The starting design is a nanobody that sits against a secreted alpha-galactosidase from Burkholderiaceae, with CDR2 alongside a target strand and CDR3 reaching across nearby loops. All structures and outcomes here come from computational prediction, with no experimental measurement. Residues are numbered sequentially along each chain.

Target: MSSCGACSGGQDVGYVGNGDGTSNGTLTINGISVAADGTYSVAIAYVNGDSAPRSAQLSFDGAAPVSVSFPSTGGWGNVSTLTVTGAFRQGSANTLKFANPTGWAPDIDGIGAPAKQ

Starting nanobody: QVQLVESGGGLVQAGGSLRLSCAASGFIADDKLMGWYRQAPGKEREFVAAINRRGNMEYYADSVKGRFTISRDNAKNTVYLQMNSLKPEDTAVYYCAVIERRSGRGLLDGLYWGQGTQVTVSS

Predicted structure:
Amino acid sequence: MSSCGACSGGQDVGYVGNGDGTSNGTLTINGISVAADGTYSVAIAYVNGDSAPRSAQLSFDGAAPVSVSFPSTGGWGNVSTLTVTGAFRQGSANTLKFANPTGWAPDIDGIGAPAKQ
Amino acid sequence: QVQLVESGGGLVQAGGSLRLSCAASGFIADDKLMGWYRQAPGKEREFVAAINRRGNMEYYADSVKGRFTISRDNAKNTVYLQMNSLKPEDTAVYYCAVIERRSGRGLLDGLYWGQGTQVTVSS
């Protein structure tokens, strides 16, 4: 029998948001590269298997967050995209942060390459 | 078989810093996260931080954000936890884990766990 003294079936709190009133976890996507300062369209790949929309508070490069509603994807196995816009700076150090201090955010699978507007 | 070996734990005064390392061996599928949990005596194990294979998606628990930074070096198959501004409340055994993200409702299953490294923060 394997000895796994630390295996407890551990609870995950890496899920973004605060739907349990205590977790308040966050996600940061780092290393976002753009060729010039400007406003960009960003396609977000996400999953929301609830029947109702989920919200996330999005911060571009640490700017004040904006609330974005993510519609249901019809199941926790279904990925959809939602396009948002925001400002990035020339270079590869841009970030996009996801939070939700009042509920659960959608699962974020990633982003596409930013497209300048 | 995946093996995870933590290092870098120890005794430090409050306000100090430590850097934990977790060297992984064996096959880990690209869609898994790696990260850290901790367990203080008499408490439930709690999530600390996780990072995806590419290293561009970083997850943090509220209690550590702004103080801890997760990173990884894929050439060494190693994940790091830089712990700054340490508090006595951070005293715990820290476990490296390979993590499967469960959809929707906040449970990740640790697929593989290390043996843990003790971090003790004295006042």
């Amino acid at each position: 029998m394997s000895s796994c003294g630390a295996c407890s079936g551990g609870q995950d709190v890496g899920y973004v948001g605060n739907g349990d009133g205590t977790s308040n976890g966050t996600l940061t996507i780092n290393g976002i590269s753009v060729a010039a300062d400007g406003t960009y369209s960003v396609a977000i790949a996400y999953v929301n298997g609830d029947s109702a929309p989920r919200s996330a508070q999005l911060s571009f490069d640490g700017a004040a967050p904006v609330s974005v509603s993510f519609p249901s994807t019809g199941g926790w196995g279904n990925v959809s995209t939602l396009t948002v816009t925001g400002a990035f700076r020339q270079g590869s150090a841009n970030t996009l942060k996801f939070a939700n201090p009042t509920g659960w955010a959608p699962d974020i699978d990633g982003i596409g390459a930013p497209a300048k507007q | 078989q995946v093996q995870l070996v933590e290092s870098g734990g120890g005794l430090v005064q409050a306000g100090g810093s430590l850097r934990l390392s977790c060297a992984a061996s064996g096959f880990i599928a690209d869609d898994k996260l790696m990260g850290w949990y901790r367990q203080a005596p008499g408490k439930e194990r709690e999530f600390v931080a996780a990072i995806n294979r590419r290293g561009n998606m970083e997850y943090y628990a509220d209690s550590v954000k702004g103080r801890f930074t997760i990173s990884r070096d894929n050439a060494k198959n190693t994940v790091y936890l830089q712990m700054n501004s340490l508090k006595p409340e951070d005293t715990a055994v820290y476990y490296c884990a390979v993590i499967e993200r469960r959809s929707g409702r906040g449970l990740l299953d640790g697929l593989y766990w290390g043996q843990g490294t003790q971090v003790t923060v004295s006042s």

The binder's N56, E58 and Y60 make backbone hydrogen bonds with target N30, T28 and T26, while its M57 and Y59 rest against target L27. This design is the first baseline, and every swap is made in the binder.

## Round 1: A trio in CDR2

Problem: What do G55S, N56D and Y59F do together?

Solution: Computed binding drops sharply. S55 loses glycine's backbone hydrogen bond to target N30, though D56 and F59 keep their predecessors' contacts. The pose shifts, and CDR3 loses contacts with target W76 and R54. No single swap can be blamed.

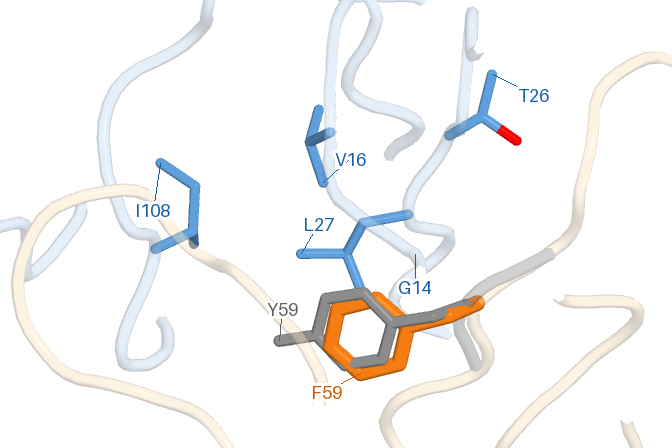
Y59F near target V16, T26 and L27, with the old side chain gray, the new one orange and target residues blue. In every panel, a dashed line is a polar contact in that particular model; the discussion ignores those that don't recur across predictions.

## Round 2: Serine at 58

Problem: How does E58S, in CDR2, fare alone?

Solution: Computed binding goes far down. Like glutamate, serine bonds to target T28 and N30, but binder G55 loses its own bond to N30. Glutamate may help organize this turn, although the contacts explain little of so large a fall.

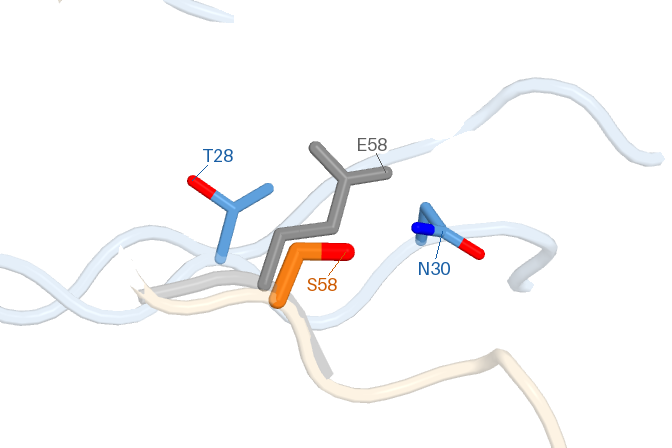
E58S beside target T28 and N30.

## Round 3: Methionine at 58

Problem: What about E58M?

Solution: The result is a steep fall in computed binding. Methionine keeps the backbone pairing with target T28 and touches N30, but glutamate's hydrogen bond to N30 disappears, as does that of binder G55. Similar length is apparently insufficient without the carboxylate.

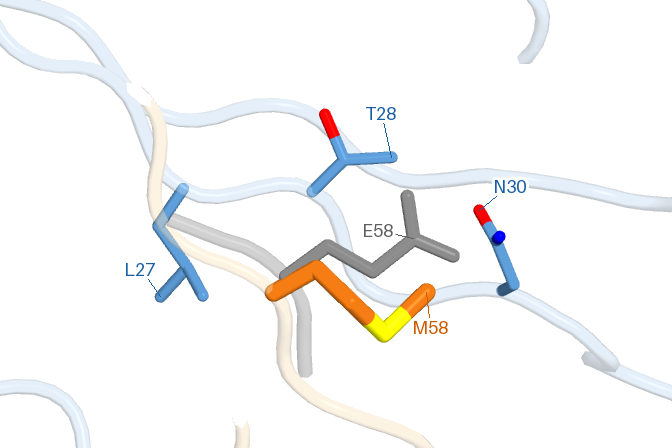
E58M with target L27, T28 and N30.

## Round 4: Swaps in two loops

Problem: What follows from Y59R in CDR2, with S103T and G106M in CDR3?

Solution: Computed binding plunges, and the complex cannot be modelled reliably. Binder Y59 had rested on target V16 and L27, and S103 on target W76. Arginine's charge may suit that nonpolar pair poorly, but its effect is not isolated.

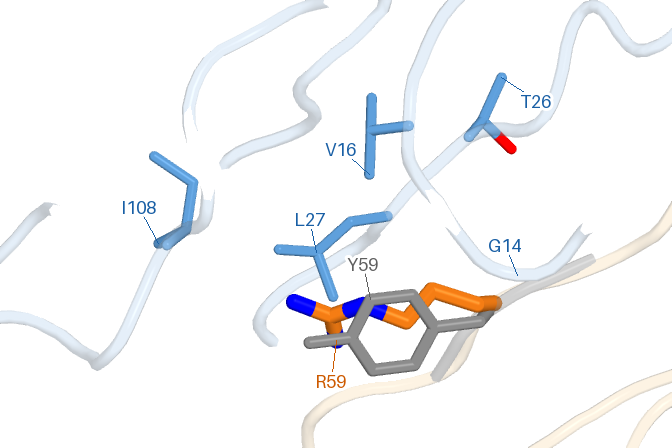
Y59R, laid onto the earlier pose, near target V16 and L27.

## Round 5: A hydroxyl and two arginines

Problem: How does Y59F do alongside the CDR3 swaps R101S and R102L?

Solution: Computed binding goes down. In a shifted pose, F59 adds target V13 and Y15 to its contacts. Position 101 trades a hydrogen bond to the backbone of target I108 for one to G14, which L102 only grazes. Binder F47 leaves target V13. The contacts give no clear cause.

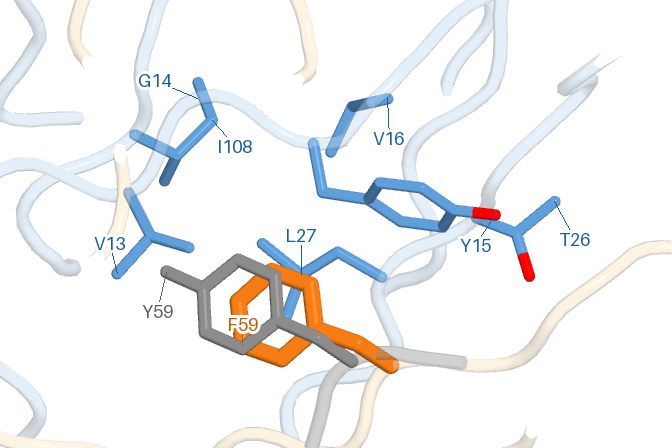
Y59F among target V13, Y15, V16 and L27.

## Round 6: The middle of CDR3

Problem: What happens with G104Y, R105H and L107K?

Solution: Computed binding holds about level, so the baseline stays. Y104 gives up glycine's backbone bonds to target R54 and D107, H105 remains disengaged, and K107 only brushes target D12, where leucine had rested. As the pose moves, binder R101 gains a bond to target D109, perhaps offsetting the losses.

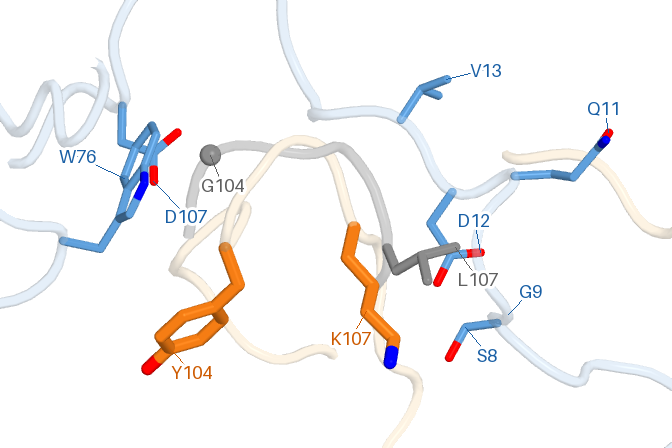
L107K and G104Y near target D12, V13, W76 and D107.

## Round 7: Proline at 103

Problem: What does S103P do in CDR3?

Solution: Computed binding goes up, and this becomes the baseline. Proline lies against target W76, just as serine did. Its nonpolar ring may suit the tryptophan better or stiffen the loop in a useful shape, but no new contact accounts for the gain.

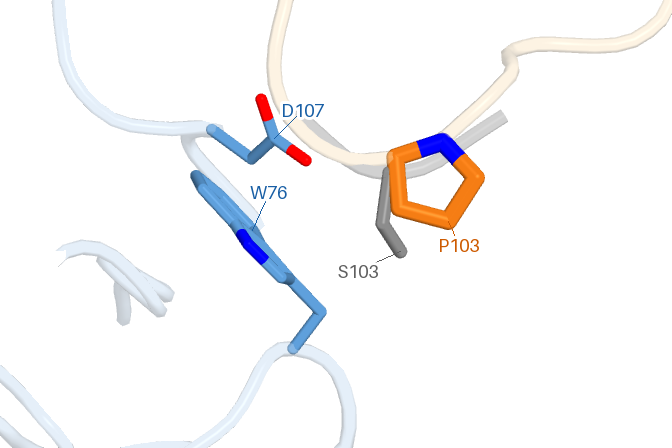
S103P beside target W76 and D107.

## Round 8: Larger side chains

Problem: How do G55N and M57K in CDR2 combine with G110Y in CDR3?

Solution: Computed binding falls a long way, leaving no trustworthy pose. Binder G55 had bonded to target N30, M57 had nestled against target L27 and I108, and G110 had no stable partner. Burying lysine's charge there could be costly, though either glycine swap might also matter.

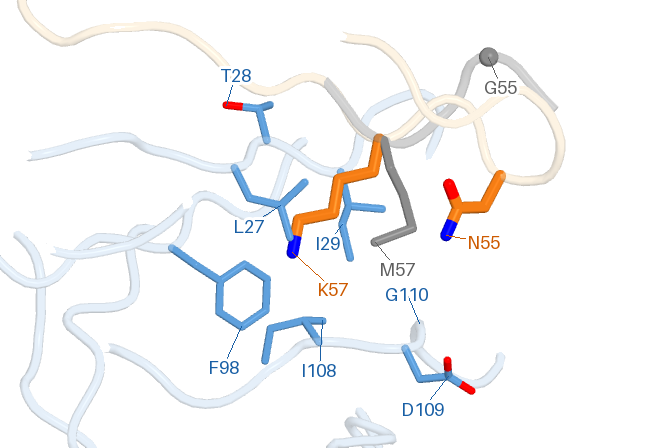
M57K and G55N, laid onto the earlier pose, near target L27, I29 and I108.

## Round 9: Arginines and a leucine

Problem: What comes of R54K in CDR2, plus R101A and L108F in CDR3?

Solution: Computed binding rises, and all three carry forward. Binder position 54 has no steady contact before or after. R101 only skimmed the target in the previous baseline, whereas A101 settles on target V13. F108 takes over leucine's place against target V13 and Y15. The pose adjusts, bringing binder E100 to target M1. A small residue and an aromatic ring may fit this nonpolar patch well, but the credit belongs to the set.

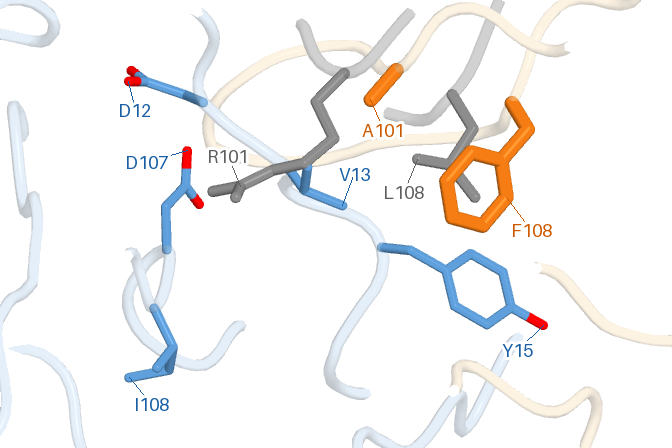
R101A and L108F around target V13 and Y15.

## Round 10: Positions 58, 103 and 104

Problem: What is the effect of E58T with P103L and G104A?

Solution: Computed binding goes down heavily, with no dependable pose to inspect. Binder E58 had bonded to target T28 and N30, P103 had touched target S2 and D12, and G104 had bonded to target R54 and D107. Given rounds 2 and 3, losing glutamate could be enough.

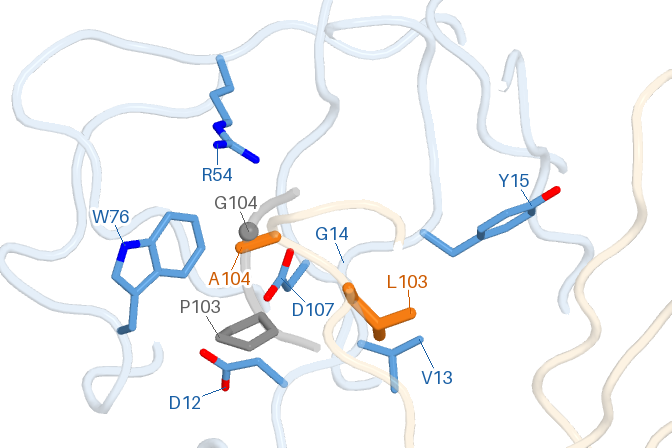
G104A and P103L, laid onto the earlier pose, near target D12, R54, W76 and D107.

## Round 11: Basic residues

Problem: How does the design respond to E58R, R102K and G106H?

Solution: A large drop in computed binding follows, and the pose is unresolved. Binder R102 and G106 had both paired with the backbone of target G14, where histidine may crowd the loop. E58R also reverses the charge next to target N30, so the causes cannot be separated.

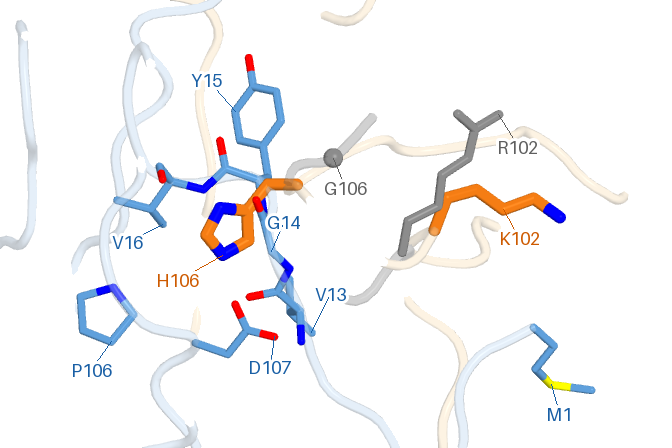
G106H and R102K, laid onto the earlier pose, near target V13, G14 and Y15.

## Round 12: Serine at 59

Problem: What does Y59S do by itself?

Solution: Computed binding sinks far below the baseline. Tyrosine covered target V13, Y15, V16 and L27, while serine offers just a hydrogen bond to the backbone of target T26. Binder positions 100 to 102 lose contacts too. The ring probably fills a nonpolar site and helps seat CDR3.

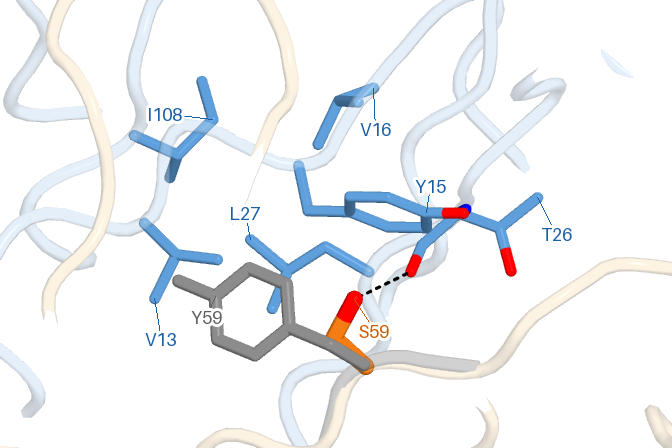
Y59S among target V13, Y15, V16, T26 and L27.

## Round 13: The far side of CDR3

Problem: What about R105G, L107K and G110P together?

Solution: Computed binding climbs, making this the baseline. Binder R105 had touched target W104 but sat near the like charge of target R54. Glycine removes that pairing and bonds to the backbone of target G14. Where leucine grazed target S23, K107 forms a salt bridge with target D20. P110, like the glycine before it, has no stable contact. Better charge matching is a plausible explanation, though L107K made no such bridge in round 6, so context seems to matter.

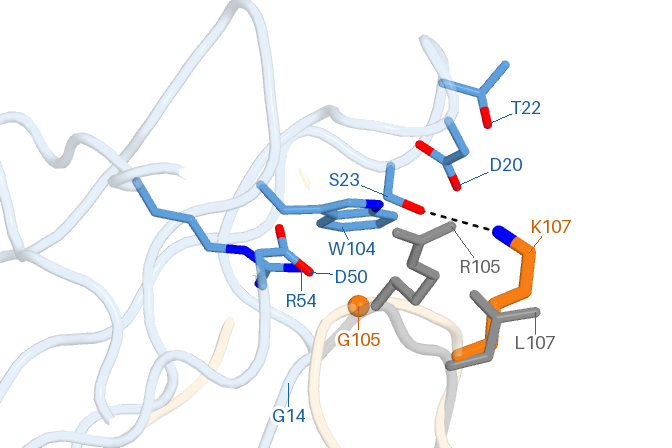
R105G and L107K near target G14, D20, R54 and W104.

## Round 14: All three loops

Problem: How do D31L in CDR1, E58S and A101F fare?

Solution: Computed binding goes down by a wide margin. L31 only brushes target Q11, which aspartate had rested on. S58 keeps its pairing with target T28, but both it and binder G55 lack bonds to N30. F101 spreads over target Q11, D12 and V13 while losing alanine's backbone bond to S2. E58S, already costly alone, is a likely contributor.

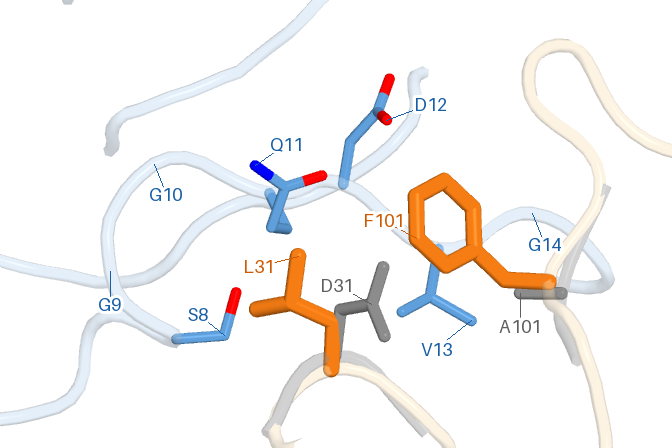
A101F and D31L near target Q11, D12 and V13.

## Round 15: Tryptophan and two companions

Problem: What results from D31K, Y59W and P103L?

Solution: Computed binding declines steeply. K31 loosens the contact with target Q11. W59 keeps target V13 and L27 but loses V16, and L103 keeps target D12 but loses S2 and W76. These bulkier side chains seem to fit less closely, though their separate effects are unknown.

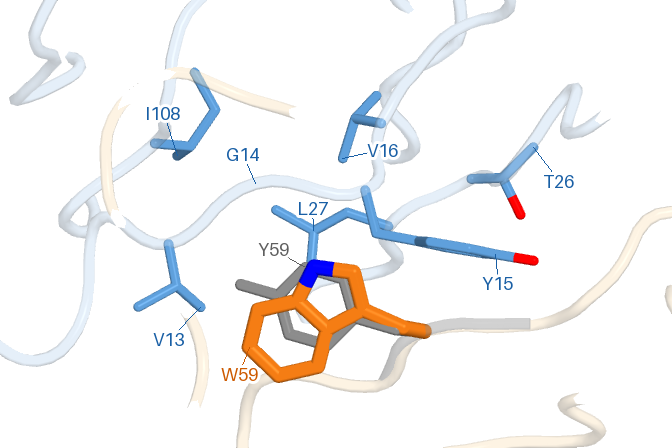
Y59W with target V13, V16 and L27.

## Round 16: Tyrosine at 58

Problem: How does E58Y do alone?

Solution: Computed binding tumbles, and no credible pose emerges. Glutamate had paired with target T28 while touching and hydrogen bonding to N30. Since small, nonpolar and aromatic replacements all fare badly, the site probably depends on glutamate's combination of reach and carboxylate chemistry.

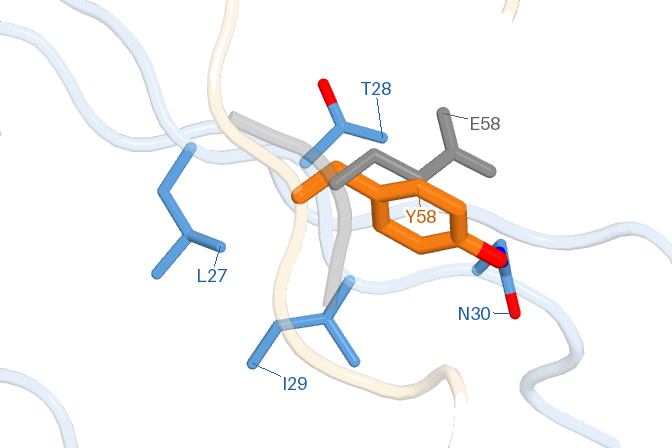
E58Y, laid onto the earlier pose, beside target T28 and N30.

## What the target wants

The best design comes from round 13 and carries R54K, R101A, S103P, R105G, L107K, L108F and G110P. Its computed binding is far above the start's, and its interface is predicted with confidence.

Final nanobody: QVQLVESGGGLVQAGGSLRLSCAASGFIADDKLMGWYRQAPGKEREFVAAINRKGNMEYYADSVKGRFTISRDNAKNTVYLQMNSLKPEDTAVYYCAVIEARPGGGKFDPLYWGQGTQVTVSS

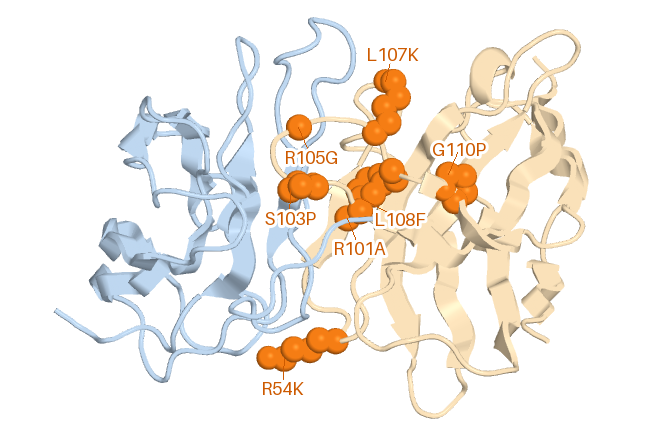
The final complex, with the target pale blue, the binder pale orange and side chains that differ from the start as orange spheres.

The predictions favor keeping binder positions 55 to 60 intact along target T26 to N30. The evidence is clearest for glutamate at 58, beside target N30, and tyrosine at 59, over target V13, V16 and L27. Every design that altered either lost computed binding. Glycine at 55 and a nonpolar methionine at 57 also look worth keeping, though both were only tested in combinations.

In CDR3, the predictions favor proline at 103 against target W76, the only gain traced to a single swap. As parts of sets, they also favor alanine at 101 on target V13, phenylalanine at 108 on target V13 and Y15, glycine at 105 beside target G14, and lysine at 107 reaching target D20. They argue against shrinking the side chain at 59 and, more tentatively, against placing charge on the nonpolar patch around target L27 or a positive side chain near target R54.